# Shaping a nanobody against a bacterial helix-turn-helix protein

The target is a bacterial protein containing an HTH cro/C1-type domain. The binding site spans several helices and their connecting loops.

Target sequence: MVDFYEYSTPELVRLLGERFKEYRIRCNLTQKDVSEQSGIGLTTIHKFENGTAGNISLSTFIVLLKVVGQINEIDHVLPELPESPYQMRREDRKAQRVRHTK

Starting nanobody (VHH, 121 residues): QVQLVETGGGLVQPGGSLRLSCTASGFTSNAPFMHWVRQAPGKGLEWLSGINVFIGFTFYADSVKGRFTISRDNAKNTLYLQMNSLQPDDTAVYFCAKGWAAGPGPRFDYWGQGTQVTVSS

The predicted pose of the binder on its target:
């Protein structure tokens, strides 16, 4: 079991780059193929995968997830929060309005 | 489970055009690539074209480049193959497929049942 609290931010970026390489290979894509599909520079992709980038823009990361079919996993990173009691009251009022007007 | 259903096949005269559709339904796989593949009578499978459905990048076999166009409608969850300048040797069963690998060669995880295209005068 991996404890992400023990990882620094640069270590997590490096981990994601290493994992992206594995997903790219599963898709039978070279780094050049990813560059052509995404419009992201080849050097940027290489540095991300090698752990030498230091950072990566969020938009670049999102595009890379799209290339390798992992974009829907964003829902697990920042899932939609449950409705608050305030919002539930709003939905209840909507339902009652529909019944009143019908 | 993903289901792929091809429609739009039929009989067309040489030089004609036809548009195939492939509608995906059921549990949707995250596999990013969809493909068109055909099988002519007495021949093996021939990969024609593919698309990354998340980013829109398209690829073509040299044999159909310039005549066939792959496209996708996200709202309808539908893949298209526009086929122009059809000739008798384009006669085949056309399959839609989906998988994790780009381009020709690798196995695809999901296949449709196929639609017959016949080019004859």
């Amino acid at each position: 079991m991996v404890d992400f609290y023990e990882y620094s931010t640069p270590e997590l970026v490096r981990l994601l780059g290493e994992r992206f390489k594995e997903y790219r290979i599963r898709c039978n894509l070279t780094q050049k193929d990813v560059s052509e599909q995404s419009g992201i520079g080849l050097t940027t992709i290489h540095k991300f995968e090698n752990g030498t980038a230091g950072n990566i823009s969020l938009s670049t990361f999102i595009v890379l997830l799209k290339v390798v079919g992992q974009i829907n996993e964003i829902d697990h990173v920042l899932p939609e929060l449950p409705e608050s009691p305030y919002q539930m009251r709003r939905e209840d009022r909507k339902a009652q309005r529909v019944r009143h007007t019908k | 489970q993903v289901q792929l259903v091809e429609t739009g096949g039929g009989l067309v005269q040489p030089g004609g055009s036809l548009r195939l559709s492939c509608t995906a339904s059921g549990f949707t796989s995250n596999a990013p690539f969809m493909h068109w593949v055909r099988q002519a009578p007495g021949k093996g499978l021939e990969w024609l074209s593919g698309i990354n459905v998340f980013i829109g990048f398209t690829f073509y076999a040299d044999s159909v480049k310039g005549r066939f166009t792959i496209s996708r409608d996200n709202a309808k969850n539908t893949l298209y193959l526009q086929m122009n300048s059809l000739q008798p040797d384009d006669t085949a069963v056309y399959f839609c497929a989906k998988g994790w690998a780009a381009g020709p060669g690798p196995r695809f995880d999901y296949w449709g049942q196929g639609t017959q295209v016949t080019v004859s005068s």

Numbering runs sequentially along each chain, not by an antibody scheme. Every structure and binding outcome here is a computational prediction rather than a measurement.

In the starting binder's CDR1, Asn30 hydrogen-bonds to target Asn72, Pro32 meets target Val68 and Gly69, and Phe33 covers target Cys27 and Leu29. In CDR2, Asn52 hydrogen-bonds to target Gln37 and the Val67 backbone, while Phe54, Ile55 and Phe57 lie against the surface nearby. CDR3 contributes Trp100 and Ala102.

Each variant applies script-chosen swaps to the parent, the best binder so far.

## Phe33Leu + Phe57Leu

Problem: What would you expect Phe33Leu + Phe57Leu to do to binding, if anything?

Solution: The prediction is much weaker binding. The parent's Phe33 covers target Cys27 and Leu29, and its Phe57 lies against target Glu36 and Gln37. The variant has no reliable placement, suggesting that leucine, though hydrophobic, cannot replace one or both rings.

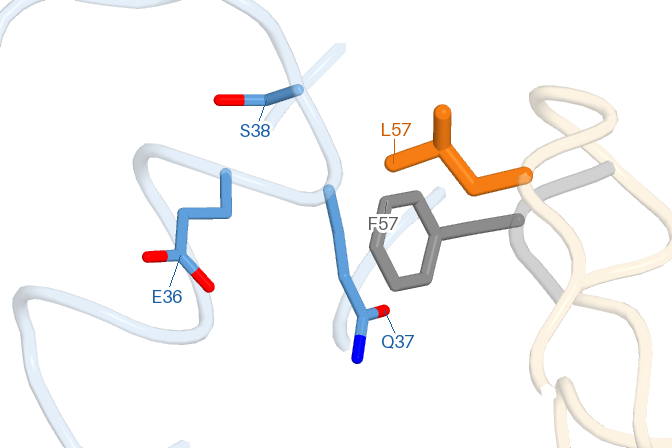
Phe57Leu, with the old side chain gray, the new one orange, and target Glu36, Gln37 and Ser38 blue. Only one of the repeated predictions is pictured each time, with dashes for its possible hydrogen bonds; the text goes by what most predictions agree on, which may be fewer bonds.

## Ile55Val + Phe57Arg

Problem: How would Ile55Val + Phe57Arg change the interaction?

Solution: It is predicted to weaken it greatly. The swaps shorten the side chain touching target Val67 and put a flexible cation by target Glu36. Although those charges could pair, no convincing complex emerges.

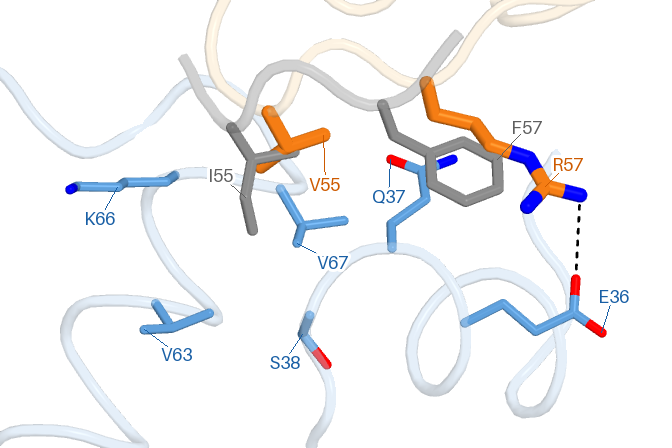
Ile55Val + Phe57Arg near target Glu36, Gln37 and Val67.

## Phe54Tyr + Ile55Asn + Phe57Lys

Problem: Does Phe54Tyr + Ile55Asn + Phe57Lys undermine what the parent does well?

Solution: Yes, predicted binding falls sharply. The parent's Phe54 rests on target Lys66, Gly69 and Ile71, forming a hydrophobic patch with binder Ile55 and Phe57. Making all three more polar may explain why the variant's position is uncertain.

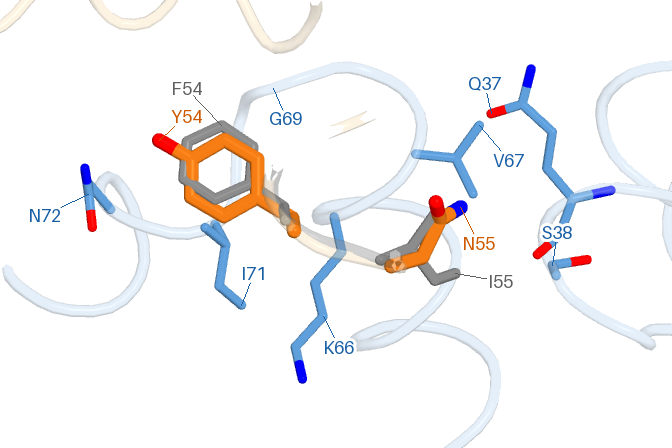
Phe54Tyr + Ile55Asn, laid onto the parent's pose, near target Lys66, Val67 and Ile71.

## Phe54Tyr + Ala101Ser + Arg107Asp

Problem: What effect, if any, would you expect from Phe54Tyr + Ala101Ser + Arg107Asp?

Solution: Predicted binding strengthens, and this variant becomes the parent. Tyr54 keeps the ring's contacts with target Lys66, Gly69 and Ile71. Position 101 still only grazes target Cys27 and Asn28, and 107 has no lasting partner, so the contacts leave the gain unexplained.

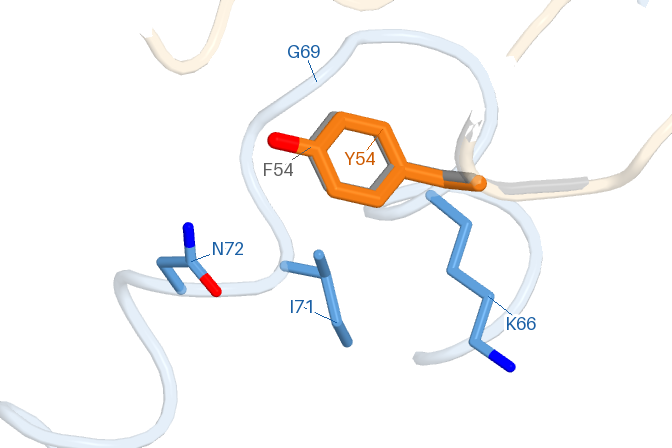
Phe54Tyr beside target Lys66, Gly69 and Ile71.

## Tyr54Val + Phe57Asn + Ser101Tyr

Problem: How would Tyr54Val + Phe57Asn + Ser101Tyr alter binding?

Solution: It would weaken it greatly, by prediction. Both contacting CDR2 rings disappear, while a bulky one arrives near target Cys27 and Asn28. Lost surface or crowding could be responsible, but no dependable structure distinguishes them.

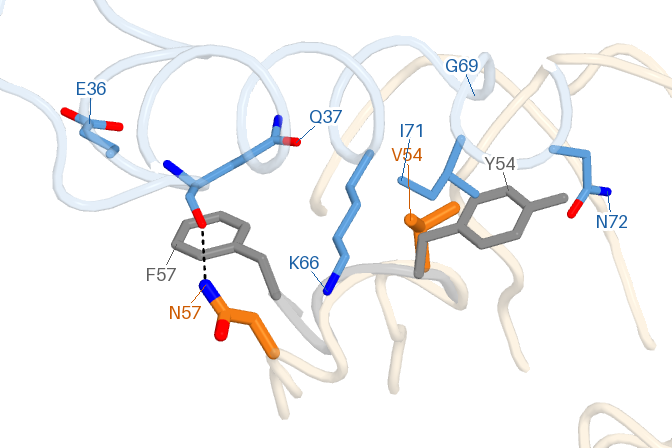
Tyr54Val + Phe57Asn near target Glu36, Gln37, Lys66 and Ile71.

## Tyr54Asp + Phe57Gln

Problem: Does Tyr54Asp + Phe57Gln undercut the parent's hold?

Solution: Yes, the computed loss is large. Smaller polar groups replace the rings against target Lys66 and Gln37. Aspartate could in principle pair with that lysine, but the binder finds no clear position.

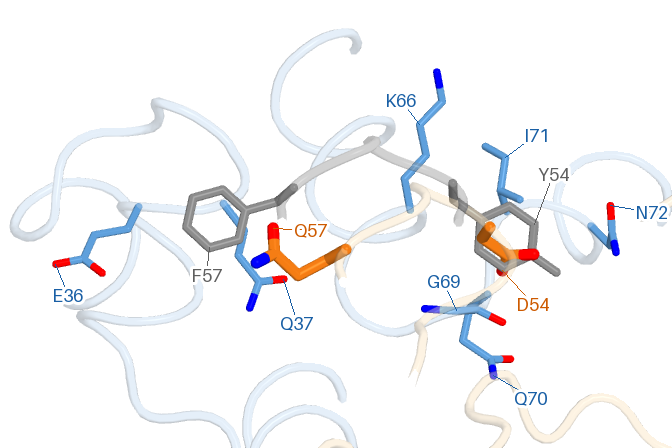
Tyr54Asp + Phe57Gln beside target Glu36, Gln37, Lys66 and Gly69.

## Asn30Thr + Phe57Arg + Ala102Met

Problem: What would you expect of Asn30Thr + Phe57Arg + Ala102Met?

Solution: Much weaker binding is predicted. Besides removing the Phe57 ring, the swaps alter the hydrogen-bond partner of target Asn72 and enlarge the small residue against target Leu29. The complex is too uncertain to show which matters.

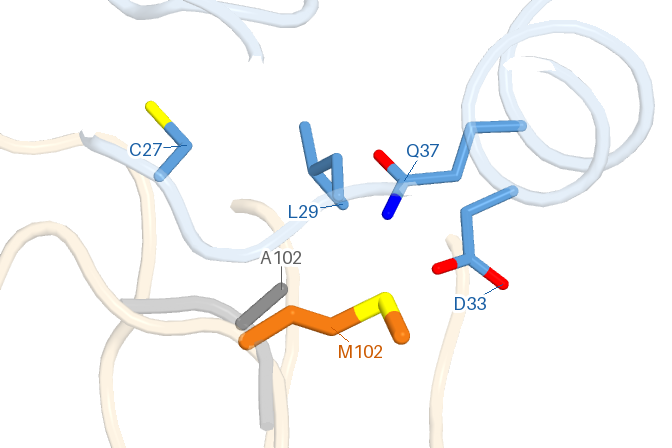
Ala102Met near target Cys27, Leu29 and Asp33.

## Asn30His + Phe57Ser

Problem: How would Asn30His + Phe57Ser change the interaction?

Solution: The modelled interaction becomes far weaker. His30 still hydrogen-bonds to target Asn72, Ser57 bonds to the backbone of target Gln37, and binder Phe59 now meets that glutamine. However, binder Asn52 loses its bond to Gln37. The new contacts apparently cannot repay the missing ring and bond.

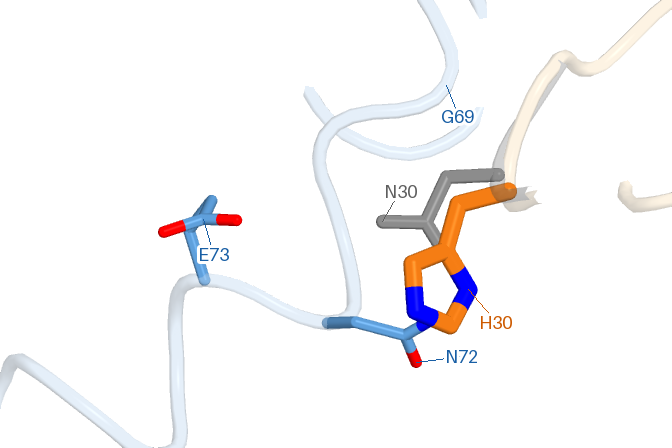
Asn30His beside target Gly69, Asn72 and Glu73.

## Ile55Val + Ser101Thr

Problem: Does Ile55Val + Ser101Thr undermine the parent's fit?

Solution: No, predicted binding keeps pace, and the parent stays. Val55 retains contact with target Lys66 and Val67 but loses Gln37, while Thr101 sits more firmly against target Asn28. These one-carbon changes seem either minor or offsetting.

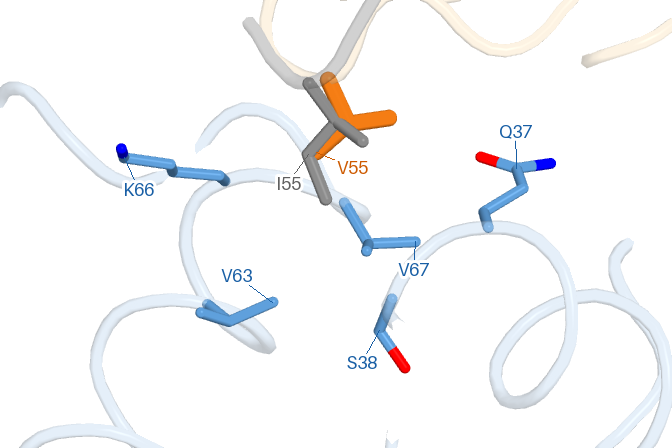
Ile55Val near target Gln37, Lys66 and Val67.

## Pro32Ile + Phe57Val

Problem: What, if anything, should Pro32Ile + Phe57Val do to binding?

Solution: It is expected to weaken it severely. Proline restrains the loop where it meets target Gly69, and valine offers target Glu36 and Gln37 less surface than a ring. Either swap might account for the lack of a trustworthy pose.

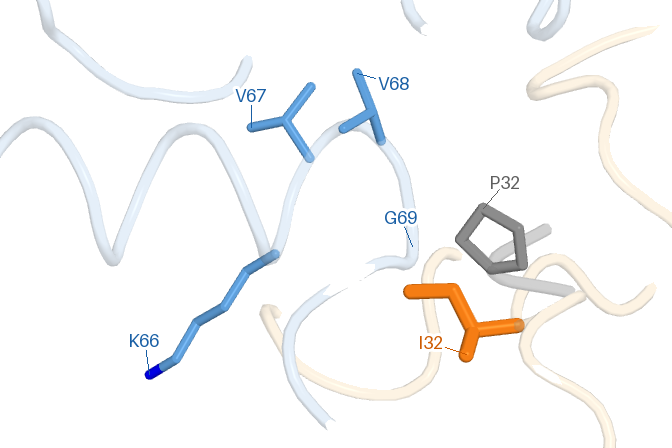
Pro32Ile beside target Val67, Val68 and Gly69.

## Phe33Gln + Phe57Ala + Phe59Thr

Problem: How would Phe33Gln + Phe57Ala + Phe59Thr affect the interaction?

Solution: It is predicted to weaken it. Gln33 gives up target Cys27 and Leu29, Ala57 keeps target Gln37 but loses Glu36, and Thr59 has no stable contact. Binder Asn52 also loses its bond to target Gln37, and Ile55 leaves target Lys66. Removing three rings plausibly leaves the interface underfilled.

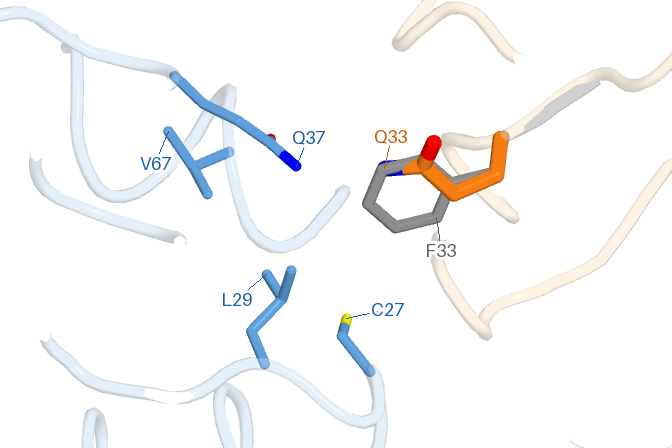
Phe33Gln near target Cys27, Leu29 and Gln37.

## Phe33Trp + Gly103Leu

Problem: Does Phe33Trp + Gly103Leu undermine what already works?

Solution: Yes, computed binding declines. Leu103 gains contact with target Asn28, but Trp33 trades target Cys27 for Gln37, which loses its bond to binder Asn52. The larger ring may disturb that polar pairing.

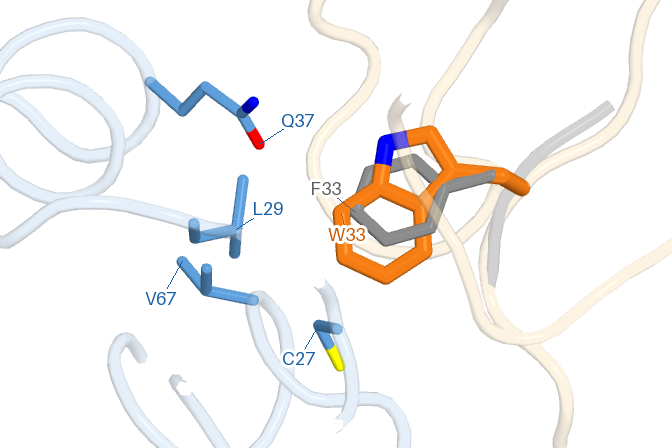
Phe33Trp beside target Cys27, Leu29 and Gln37.

## Ala31Glu + Ile55Val + Phe108Tyr

Problem: What would you expect Ala31Glu + Ile55Val + Phe108Tyr to do?

Solution: Stronger binding is predicted, making this the new parent. Positions 31 and 108 have no persistent target contact before or after, and Val55 keeps target Lys66 while dropping Gln37 and Val67. These contacts do not explain the improvement.

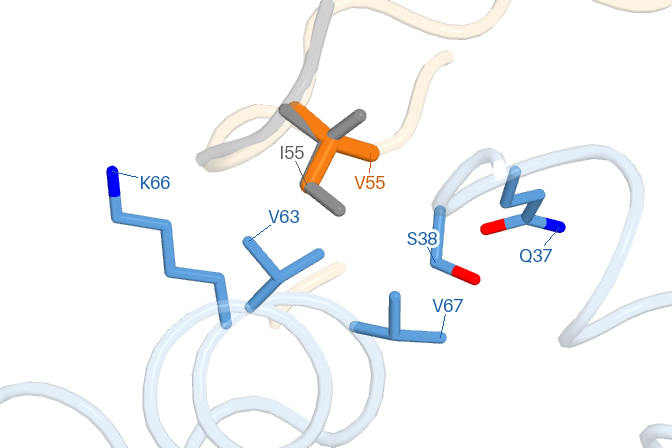
Ile55Val with target Gln37, Lys66 and Val67.

## Glu31Gly + Tyr54Phe + Val55Ile

Problem: How would Glu31Gly + Tyr54Phe + Val55Ile change binding?

Solution: It would weaken it, according to the prediction. Phe54 keeps the same neighbors, while Ile55 meets target Ser38 instead of Lys66. Binder Trp100 exchanges target Gly69 for Tyr23 and Cys27, and binder Asn30 loses its bond to target Asn72. Gly31 has no steady partner, but its flexibility may unsettle CDR1.

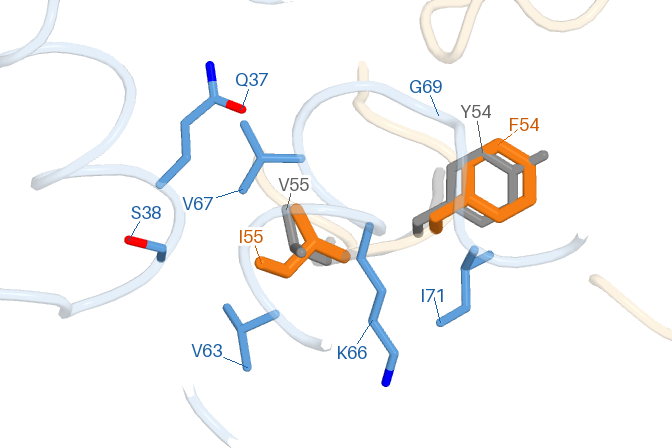
Tyr54Phe + Val55Ile near target Ser38, Lys66 and Ile71.

## Tyr54Phe + Ser101Gly

Problem: Does Tyr54Phe + Ser101Gly erode the parent's hold?

Solution: Yes, modelled binding weakens. In this parent, Ser101 hydrogen-bonds to target Asn28, whereas glycine only brushes that region. Phe54 retains tyrosine's contacts, so the lost bond is the more visible explanation, though either swap could contribute.

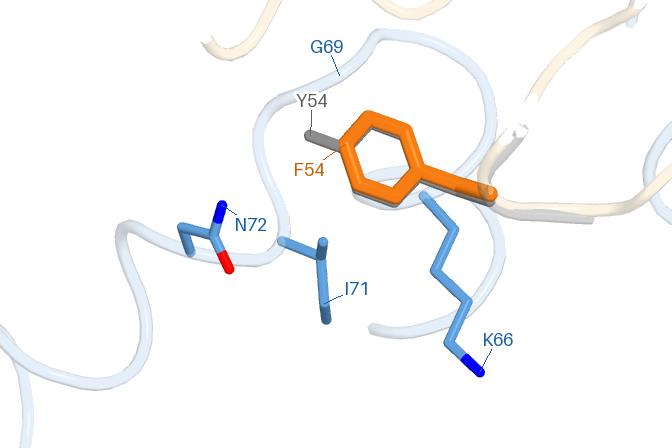
Tyr54Phe beside target Lys66, Gly69 and Ile71.

## Asn30Ser + Phe57Val + Ser101Arg

Problem: What effect would you anticipate from Asn30Ser + Phe57Val + Ser101Arg?

Solution: Predicted binding drops steeply. Ser30 loses the bond to target Asn72, Val57 reaches target Gln37 but not Glu36, and Arg101 leans on target Asn28 without a hydrogen bond. The three losses probably add up.

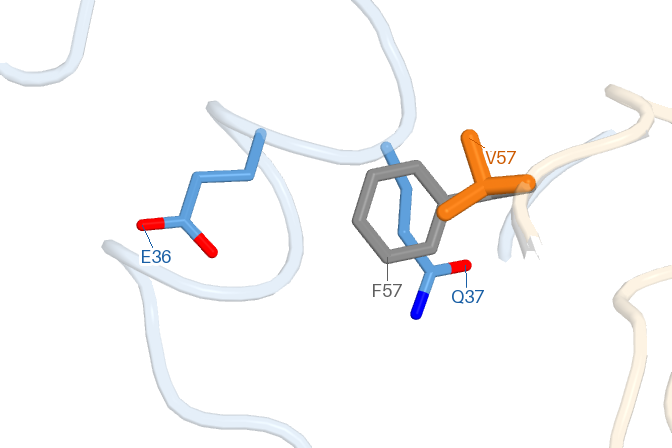
Phe57Val beside target Glu36 and Gln37.

## Val55Met + Phe57Arg + Ser101Asp

Problem: How would Val55Met + Phe57Arg + Ser101Asp alter the interaction?

Solution: The computed interaction is far weaker. Met55 adds target Val63 and Val67, Asp101 keeps the bond to target Asn28, and Arg57 forms a salt bridge with target Glu36 and bonds to its backbone. The contacts alone do not explain the loss. Stripping water from the new charges may cost more than they return.

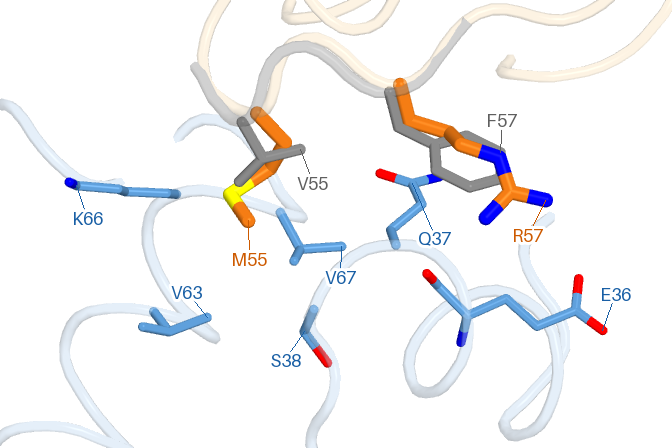
Val55Met + Phe57Arg near target Glu36, Gln37, Val63 and Val67.

## Tyr54Trp + Phe57Ser + Ala102Tyr

Problem: Does Tyr54Trp + Phe57Ser + Ala102Tyr undermine the parent?

Solution: Yes, binding is predicted to weaken. Trp54 trades target Gly69 for Asn72, and Tyr102 keeps its backbone bond to target Cys27 while adding Asn28 and Asp33. Ser57, however, loses target Glu36, and binder Ser101 loses its bond to target Asn28, which may outweigh the additions.

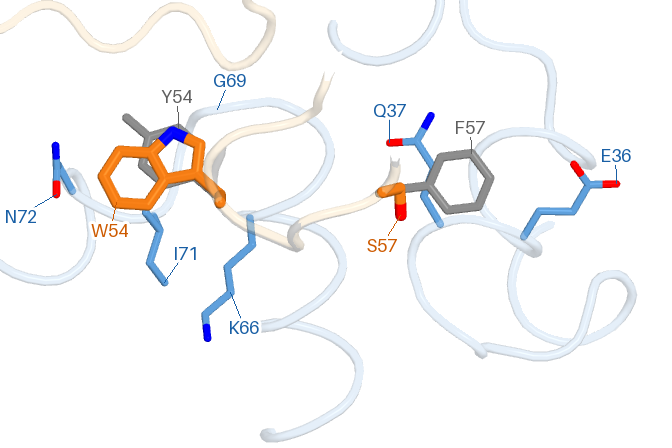
Tyr54Trp + Phe57Ser near target Glu36, Gln37, Lys66 and Asn72.

## Tyr54Asn + Phe59Trp

Problem: What would you expect Tyr54Asn + Phe59Trp to do to binding?

Solution: It is predicted to strengthen it, and both swaps are kept. Asn54 gives up target Gly69 and Ile71 but stays against Lys66 and hydrogen-bonds to its backbone. Trp59 lightly touches target Gln37, which binder Val55 now contacts too. The new bond may repay the lost ring, though neither swap is tested alone.

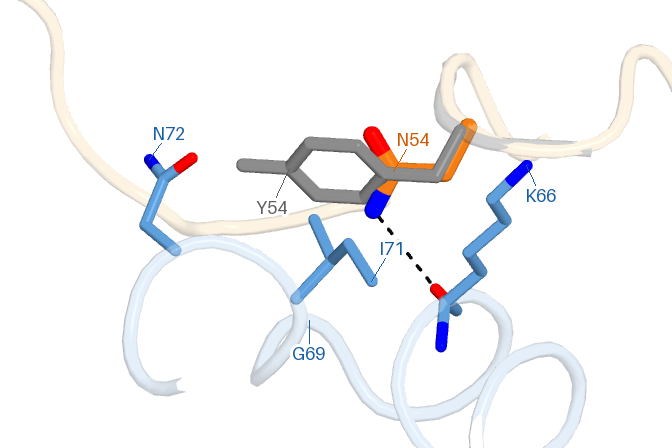
Tyr54Asn beside target Lys66, Gly69 and Ile71.

## What the predictions favor

That last variant is the best overall, with much stronger predicted binding than the start and a confidently modelled interface. It carries Ala31Glu + Phe54Asn + Ile55Val + Phe59Trp + Ala101Ser + Arg107Asp + Phe108Tyr.

Final sequence: QVQLVETGGGLVQPGGSLRLSCTASGFTSNEPFMHWVRQAPGKGLEWLSGINVNVGFTWYADSVKGRFTISRDNAKNTLYLQMNSLQPDDTAVYFCAKGWSAGPGPDYDYWGQGTQVTVSS

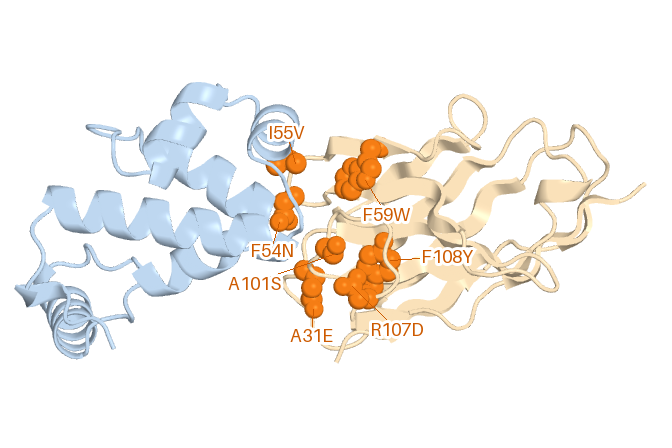
The final complex, with the target pale blue, the binder pale orange, and side chains that differ from the start as orange spheres.

The predictions favor phenylalanine at binder position 57, against target Glu36 and Gln37, and at 33, against target Cys27 and Leu29. Every variant replacing either fares worse, although always alongside other swaps. Glutamate and glutamine have nonpolar stems, which may explain why a ring suits this seemingly polar spot.

Around those rings, the predictions favor compact, neutral hydrogen-bonding residues: Asn30 for target Asn72, Asn52 for target Gln37 and the Val67 backbone, Asn54 for the target's Lys66 backbone, and Ser101 for target Asn28. Tyrosine also serves at 54, and valine suffices at 55. Binder Pro32 and Trp100 cover target Gly69, with Trp100 also reaching target Arg26, while Ala102 pairs backbone to backbone with target Cys27.

The changes to avoid, on these predictions, are smaller or charged residues at 57, resizing the ring at 33, and swaps that break the hydrogen bonds of Asn30, Asn52 or Ser101, even when they bring extra contacts elsewhere.